Q: The target is the bacterial small ribosomal subunit protein bS18, and the binder is a nanobody.

Target sequence: MIRRRGRRKVCPFLADKDLAAQLDYKNPELLLRFITDRGRIVPRRISGVSAKYQRKLAVEIKRARAVALLPYASMGI

Starting nanobody: QLQLVESGGGLVQAGGSMRLSCAASRNIINLYVGWHRQAPGKQRELVAKIYSDRTNYADSVKGRFTISRDNTKNTVYLQMNSLKVEDTAVYYCLAVSFSEKKVYWGQGTQVTVSS

The two are predicted to dock like this:
């Protein structure tokens, strides 16, 4: 298995049902774990989030921004 | 850990002015900071926000309210002019830290606008 020498990423929401239940726009601290310093959603390749939960994460972040719990704009350098 | 304490609320006549303060326990220069409010029976809503020197306001308060900050005092202000009965609510200070992955709320201060 030549390509299995590195660290393997497992979807945190598949691994932890309680965490998955907290994936909601009203819990912005959870959402912040999956947002970069520039305000973009962390790519699945980095986070290991499944395709299903990546889509839900995007929806909930959009909702949190709409109610101003999270900012829209990149923070910049 | 960041503590936020709101002050300056109270009773004011319609058409009057009031200034709210949000005192932070540490430096807030790189934080997203906002004022939200919650009227009885309504959902909490954004009033104003500031990051760096960029500000944004809810449509219902544009031209009447001004958010500002004093980084030397670690304090964010909300100057509220031309107050309306509809502005009656508990006003909350919010700060978001991307580096800590934390959201901080104050305990709120009541603003009551009488007709």
């Amino acid at each position: 298995m030549i390509r299995r020498r590195g660290r393997r990423k497992v979807c945190p929401f598949l691994a932890d049902k309680d965490l998955a239940a907290q994936l909601d726009y009203k819990n912005p601290e959870l959402l912040l774990r999956f947002i970069t310093d520039r305000g973009r959603i962390v790519p699945r390749r980095i986070s290991g989030v499944s395709a299903k939960y990546q889509r839900k994460l995007a929806v909930e972040i959009k909702r949190a921004r709409a109610v101003a719990l999270l900012p829209y704009a990149s923070m910049g350098i | 850990q960041l503590q936020l304490v709101e002050s300056g609320g109270g009773l004011v006549q319609a058409g009057g002015s009031m200034r709210l303060s949000c005192a932070a326990s540490r430096n807030i220069i790189n934080l997203y900071v906002g004022w939200h409010r919650q009227a009885p029976g309504k959902q909490r809503e954004l009033v104003a926000k500031i990051y760096s020197d960029r500000t944004n306001y809810a449509d219902s308060v544009k031209g009447r309210f001004t958010i500002s900050r004093d980084n030397t005092k670690n304090t964010v202000y909300l100057q509220m002019n031309s107050l309306k009965v509809e502005d009656t609510a508990v006003y909350y200070c919010l700060a978001v830290s991307f580096s800590e992955k934390k959201v901080y709320w104050g305990q709120g201060t009541q603003v009551t606008v009488s007709s």

Where does the nanobody sit?

A: It covers a largely nonpolar site on the target, including P28, E29, L32 and I35 from one stretch and A68, L69, P71 and M75 from another. Numbering runs sequentially along each chain and follows no antibody scheme. All the structures and binding effects discussed here are computed predictions, and none is a measurement. Each trial is compared with the parent, the best design up to that point.

Q: The first trial is V103W, in CDR3. What happens?

A: The binder's V103 rests against target P28 and E29, and its backbone hydrogen-bonds to E29. With tryptophan, the design ranks worse, so valine stays. No reliable bound arrangement emerges, possibly because the large indole ring cannot fit where the backbone lies so close to the target.

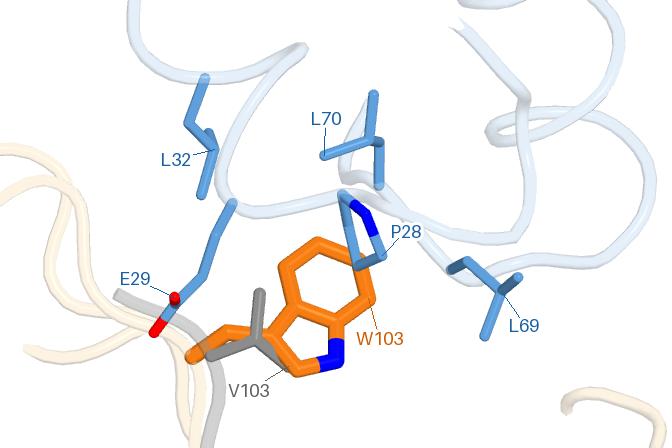
V103W, with the old side chain in gray, the new one in orange, and target residues including P28, E29 and L32 in blue. Throughout, dashed lines are the polar contacts of just the one model drawn; the text goes by what most predictions agree on, which may be fewer bonds.

Q: What about K49M, in CDR2?

A: The binder's K49 only grazes target Y72. Computed binding goes up, and this design becomes the parent. Methionine itself just brushes target A68, but binder Y32 gains contact with target L70, and binder H36 with target L69. Removing a charge beside a nonpolar patch may let these neighbors settle closer.

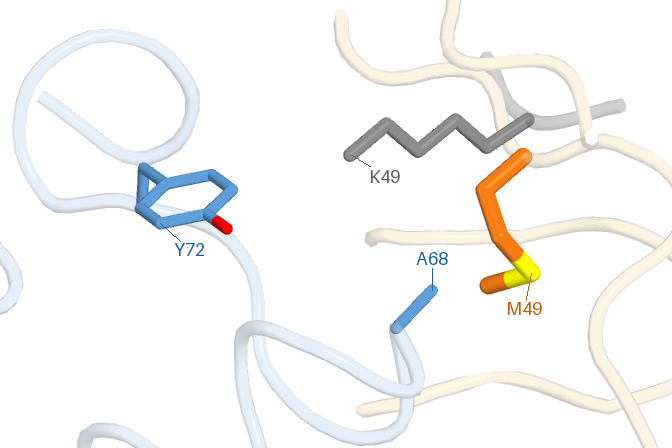
K49M, shown with target A68 and Y72.

Q: How does Y32M fare in CDR1?

A: The binder's Y32 hydrogen-bonds to the backbone of target A68 and lies against L70 and P71. The variant is predicted to bind far worse, and tyrosine is kept. Its placement on the target becomes uncertain. Methionine is nonpolar too, but it probably cannot replace a flat ring that also positions a hydrogen-bond donor.

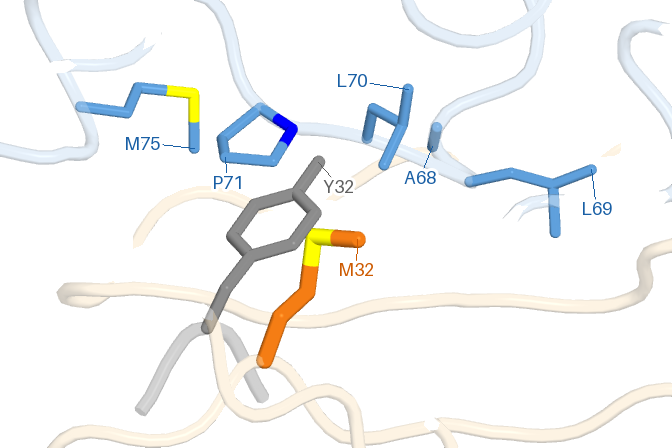
Y32M beside target A68, L70 and P71.

Q: And M49L together with V96W?

A: The binder's M49 lightly touches target A68, while V96, in CDR3, sits against target L32. The pair ranks far worse, and neither substitution is kept. There is no dependable complex to inspect. Tryptophan may overfill the space around valine, but this trial cannot separate its effect from that of the leucine.

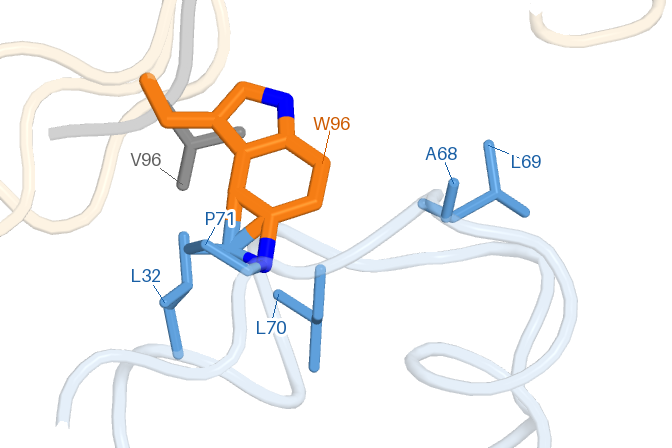
V96W among target L32, L69 and L70.

Q: What does V96I do alone?

A: It replaces the same valine next to target L32, adding just one carbon. Computed binding goes down sharply, so the parent stands. The nanobody no longer has a well-defined position on the target, which suggests that this spot has very little spare room.

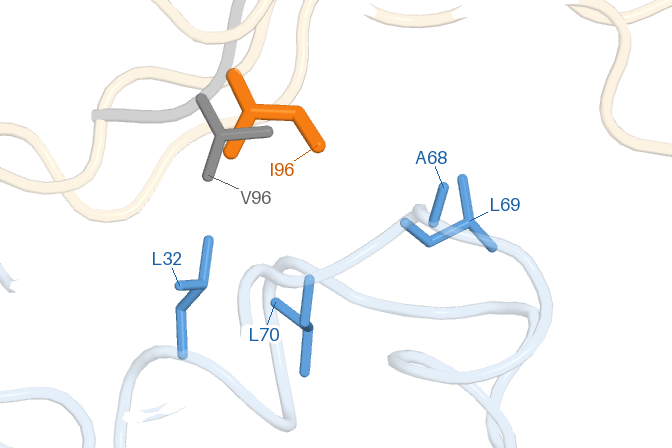
V96I, with target L32, A68, L69 and L70.

Q: What comes of S52R, in CDR2?

A: The binder's S52 has no consistent contact with the target. With arginine the modelled interaction gets stronger, and the substitution is carried forward. R52 hydrogen-bonds to the backbone of target G76, near the end of the chain. Its length probably lets it reach a carbonyl too distant for serine.

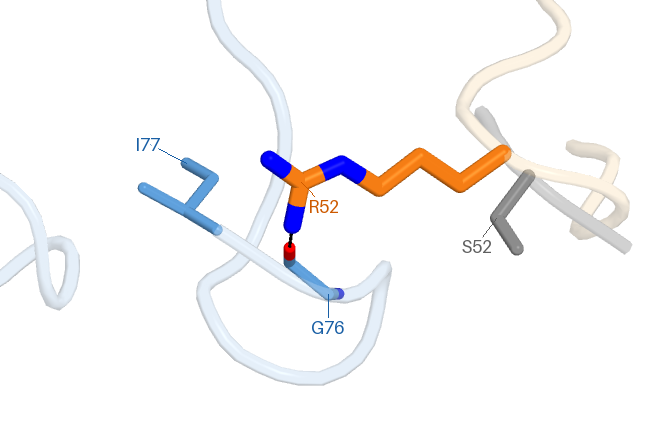
S52R near target G76 and I77.

Q: How about Y32E?

A: In this parent, binder Y32 hydrogen-bonds to the backbone of target A68 and nestles against A68, L70, P71 and M75. Glutamate is expected to hurt badly and is dropped. The prediction finds no convincing placement. As with methionine, the ring and its hydroxyl are gone, and burying a negative charge among nonpolar residues probably carries its own cost.

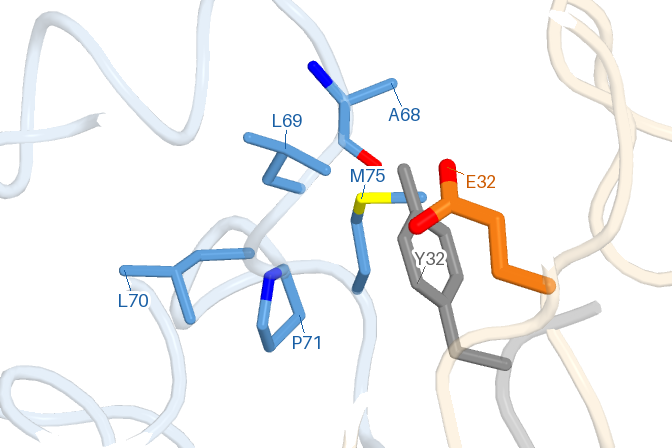
Y32E, with target A68, L70, P71 and M75.

Q: What is the effect of K101V, in CDR3?

A: The binder's K101 lies along target L32 and hydrogen-bonds to its backbone. The modelled interaction gets much weaker, so lysine remains. The variant's contacts cannot be read with confidence. A plausible reason is that lysine offers both a long nonpolar stem and a hydrogen-bonding tip, while valine has neither the reach nor the donor.

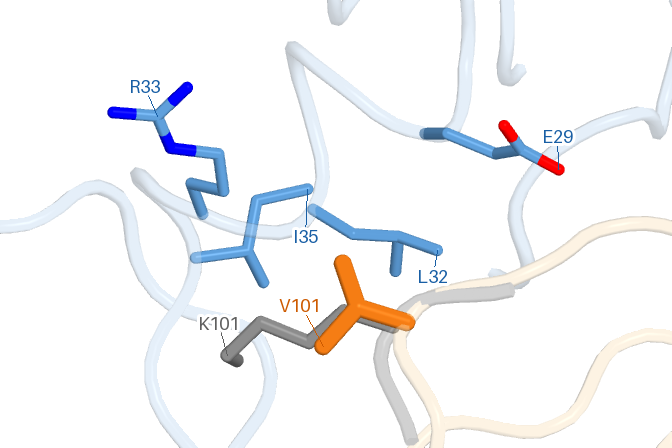
K101V alongside target E29, L32, R33 and I35.

Q: Suppose R52G and V103I come together?

A: Binder R52 holds the backbone of target G76, and binder V103 meets target P28 and E29. This combination ranks far worse and is set aside. G52 makes no lasting contact, while I103 keeps the valine's contacts and adds target L32. Binder Y32 also loses its packing against target A68. The missing hydrogen bond, a looser CDR2 or crowding by isoleucine could each contribute.

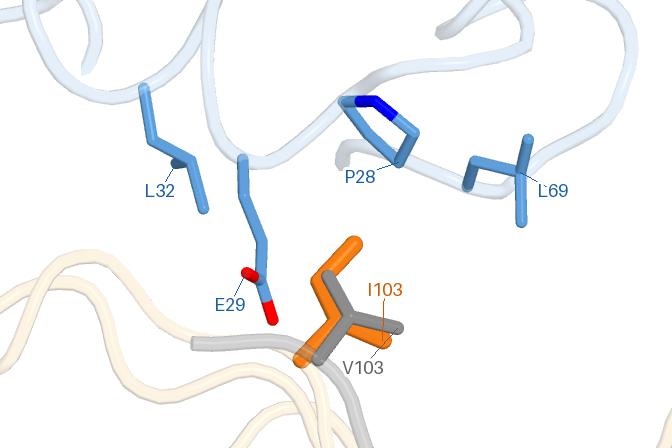
V103I next to target P28, E29 and L32.

Q: What about R54V with F98M?

A: In CDR2, R54 hydrogen-bonds to the backbone of target S74 and leans on M75. In CDR3, F98 contacts target L32, P71 and I77. The pair is predicted to bind better, and both substitutions enter the parent. V54 keeps the M75 contact without the hydrogen bond, and M98 keeps the phenylalanine's partners. Elsewhere, binder K101 gains a salt bridge to target D37, while binder H36, N56 and V96 lose packing against target A68, M75 and L32, respectively. A small shift that allows the salt bridge may outweigh those losses, but neither substitution can be credited alone.

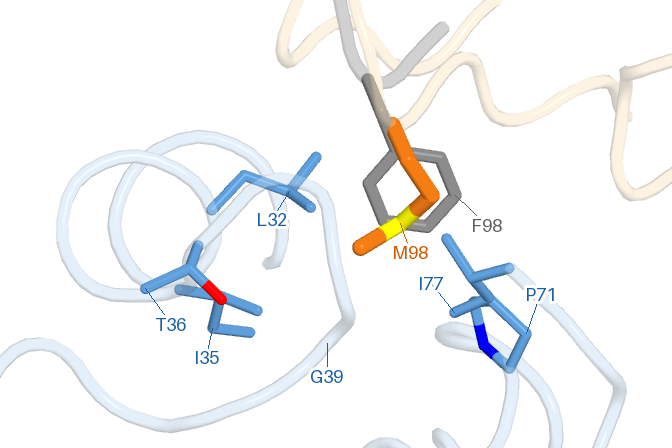
F98M, with target L32, I35, P71 and I77.

Q: How does Y51M turn out?

A: The binder's Y51, in CDR2, lies across target M75, G76 and I77. Computed binding goes up with methionine, giving a new parent. M51 contacts target P71 and M75, and binder H36 regains its packing on target A68. A flexible nonpolar chain may fit the proline and methionine surface better than a rigid ring does.

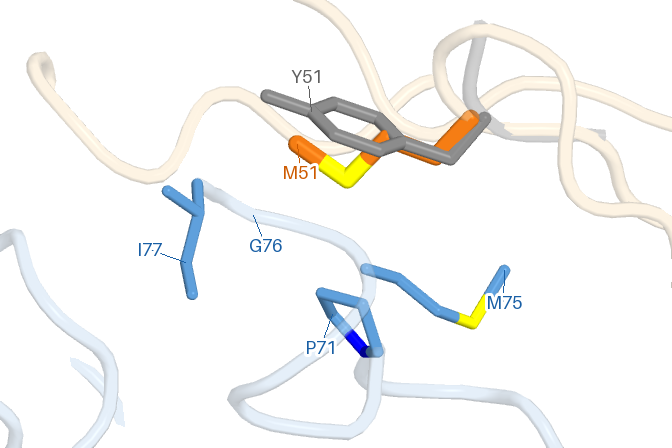
Y51M beside target P71, M75, G76 and I77.

Q: And V103Y?

A: Binder V103 still rests on target P28 and E29, with its backbone bonded to E29. Tyrosine ranks far worse, so valine is retained. The ring reaches target L32 and L69 as well, and Y103 hydrogen-bonds to the L69 backbone, but the bond to E29 disappears. Making room for the ring may pull the binder's backbone out of place, at a cost the added contacts do not repay.

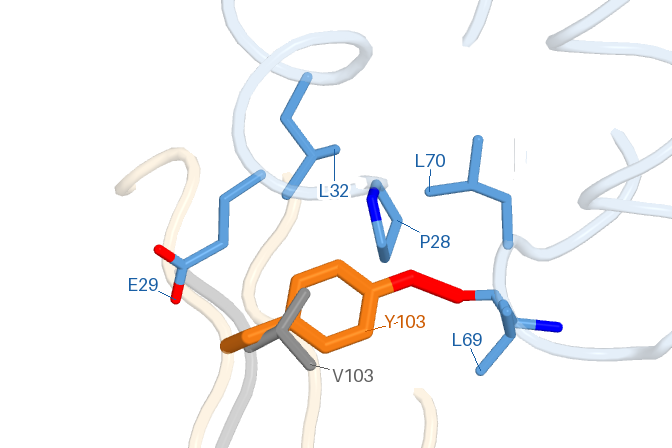
V103Y among target P28, E29, L32 and L69.

Q: What does N56D do in CDR2?

A: The binder's N56 makes only glancing contact with target A68. Predicted binding is essentially unchanged, and the parent keeps asparagine. Aspartate skims A68 in the same way. The two have similar shapes, and the position may be exposed enough to tolerate a charge.

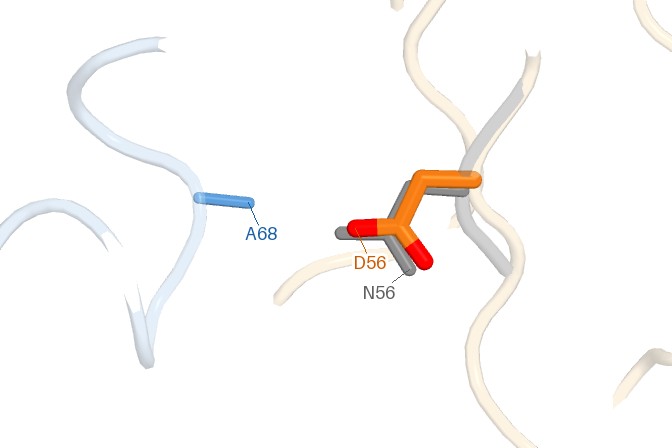
N56D, shown with target A68.

Q: How does V96L compare with the parent?

A: By now binder V96 is only in light contact with target L32, L69 and L70. Leucine is predicted to bind far worse and is not adopted. No trustworthy arrangement comes out for it. Taken with the isoleucine result, this suggests that light contact need not mean there is a cavity to fill.

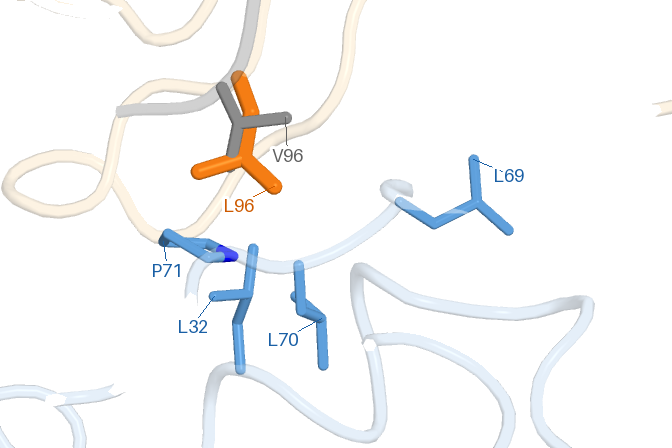
V96L near target L32, L69, L70 and P71.

Q: What happens with N56H?

A: This replaces the asparagine that skims target A68. The modelled interaction gets weaker, leaving the parent as it is. Histidine brushes target R65, A66 and A68, while binder Y32 loses its hydrogen bond to the A68 backbone. The bulkier ring may nudge that stretch of the target, trading a useful bond for marginal contacts.

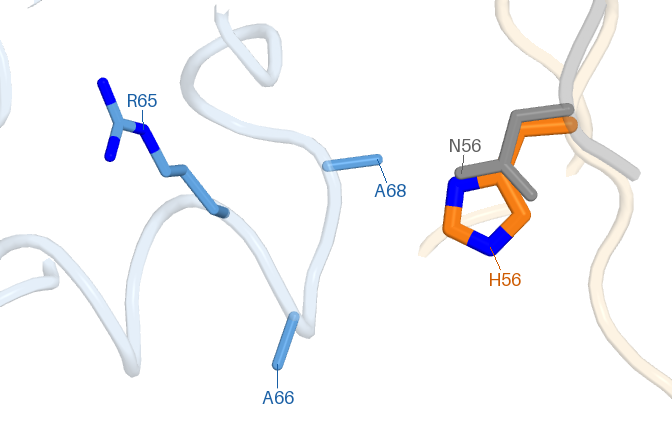
N56H alongside target R65, A66 and A68.

Q: And V96E?

A: The binder's valine again starts at the edge of target L32, L69 and L70. Computed binding goes down steeply, and the substitution is discarded. The variant has no reliable placement. Glutamate is longer than valine, like the other replacements here, and would probably also bring an unpaired charge up against the leucines.

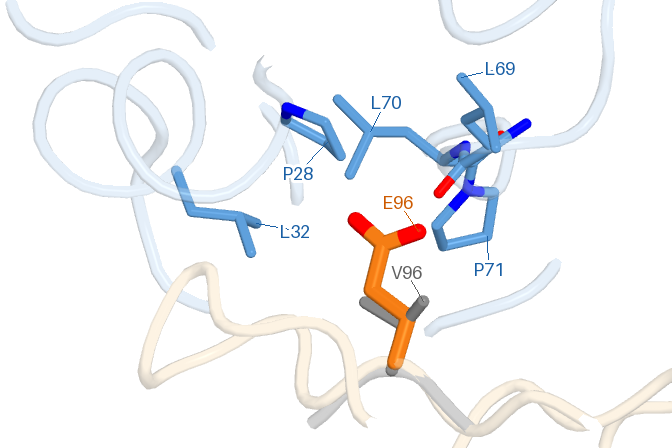
V96E laid onto the earlier design's pose, with target L32, L69 and L70.

Q: What about M49F?

A: Binder M49 just reaches target A68. Phenylalanine is expected to hurt, so methionine stays. The ring presses on target A68 and M75, but binder H36 loses contact with target L69, and binder V54 with target M75. It seems to gain its own packing by displacing its neighbors.

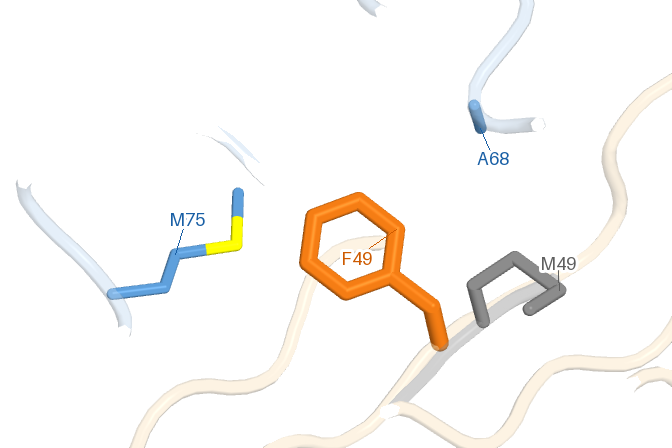
M49F, with target A68 and M75.

Q: Which design ranks best overall?

A: The one carrying K49M, Y51M, S52R, R54V and F98M. It ranks far better than the start, and its interface is predicted with confidence.

Its sequence is: QLQLVESGGGLVQAGGSMRLSCAASRNIINLYVGWHRQAPGKQRELVAMIMRDVTNYADSVKGRFTISRDNTKNTVYLQMNSLKVEDTAVYYCLAVSMSEKKVYWGQGTQVTVSS

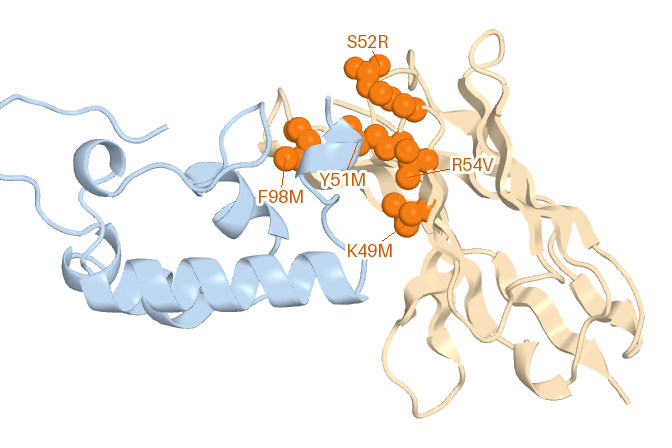
The whole final complex, with the target in pale blue, the binder in pale orange and the side chains that differ from the start as orange spheres.

Q: So what does this target want from a binder?

A: The predictions favor closely fitted nonpolar packing, secured by hydrogen bonds to the target's backbone. At the center, binder Y32 supplies a ring for the surface around target L70 and P71 and a hydroxyl for the A68 backbone. The binder's framework residues H36, L46 and W105 cover target A68 and L69, though no trial varies them.

In CDR3, the predictions favor small valines at 96 and 103, and a long, positive lysine at 101 that can lie on target L32 and reach D37. In CDR2, they favor flexible methionines at 49 and 51. Arginine ranks above serine at 52, although its bond to target G76 is not among the final design's main contacts. Binder V54 and M98 are supported only as a pair.

What the predictions disfavor in the binder is losing the tyrosine at 32 or the lysine at 101, putting anything larger than valine at 96, and adding rings at 49, 56 or 103. Extra contacts are not expected to help when they cost an existing hydrogen bond or a neighbor's packing.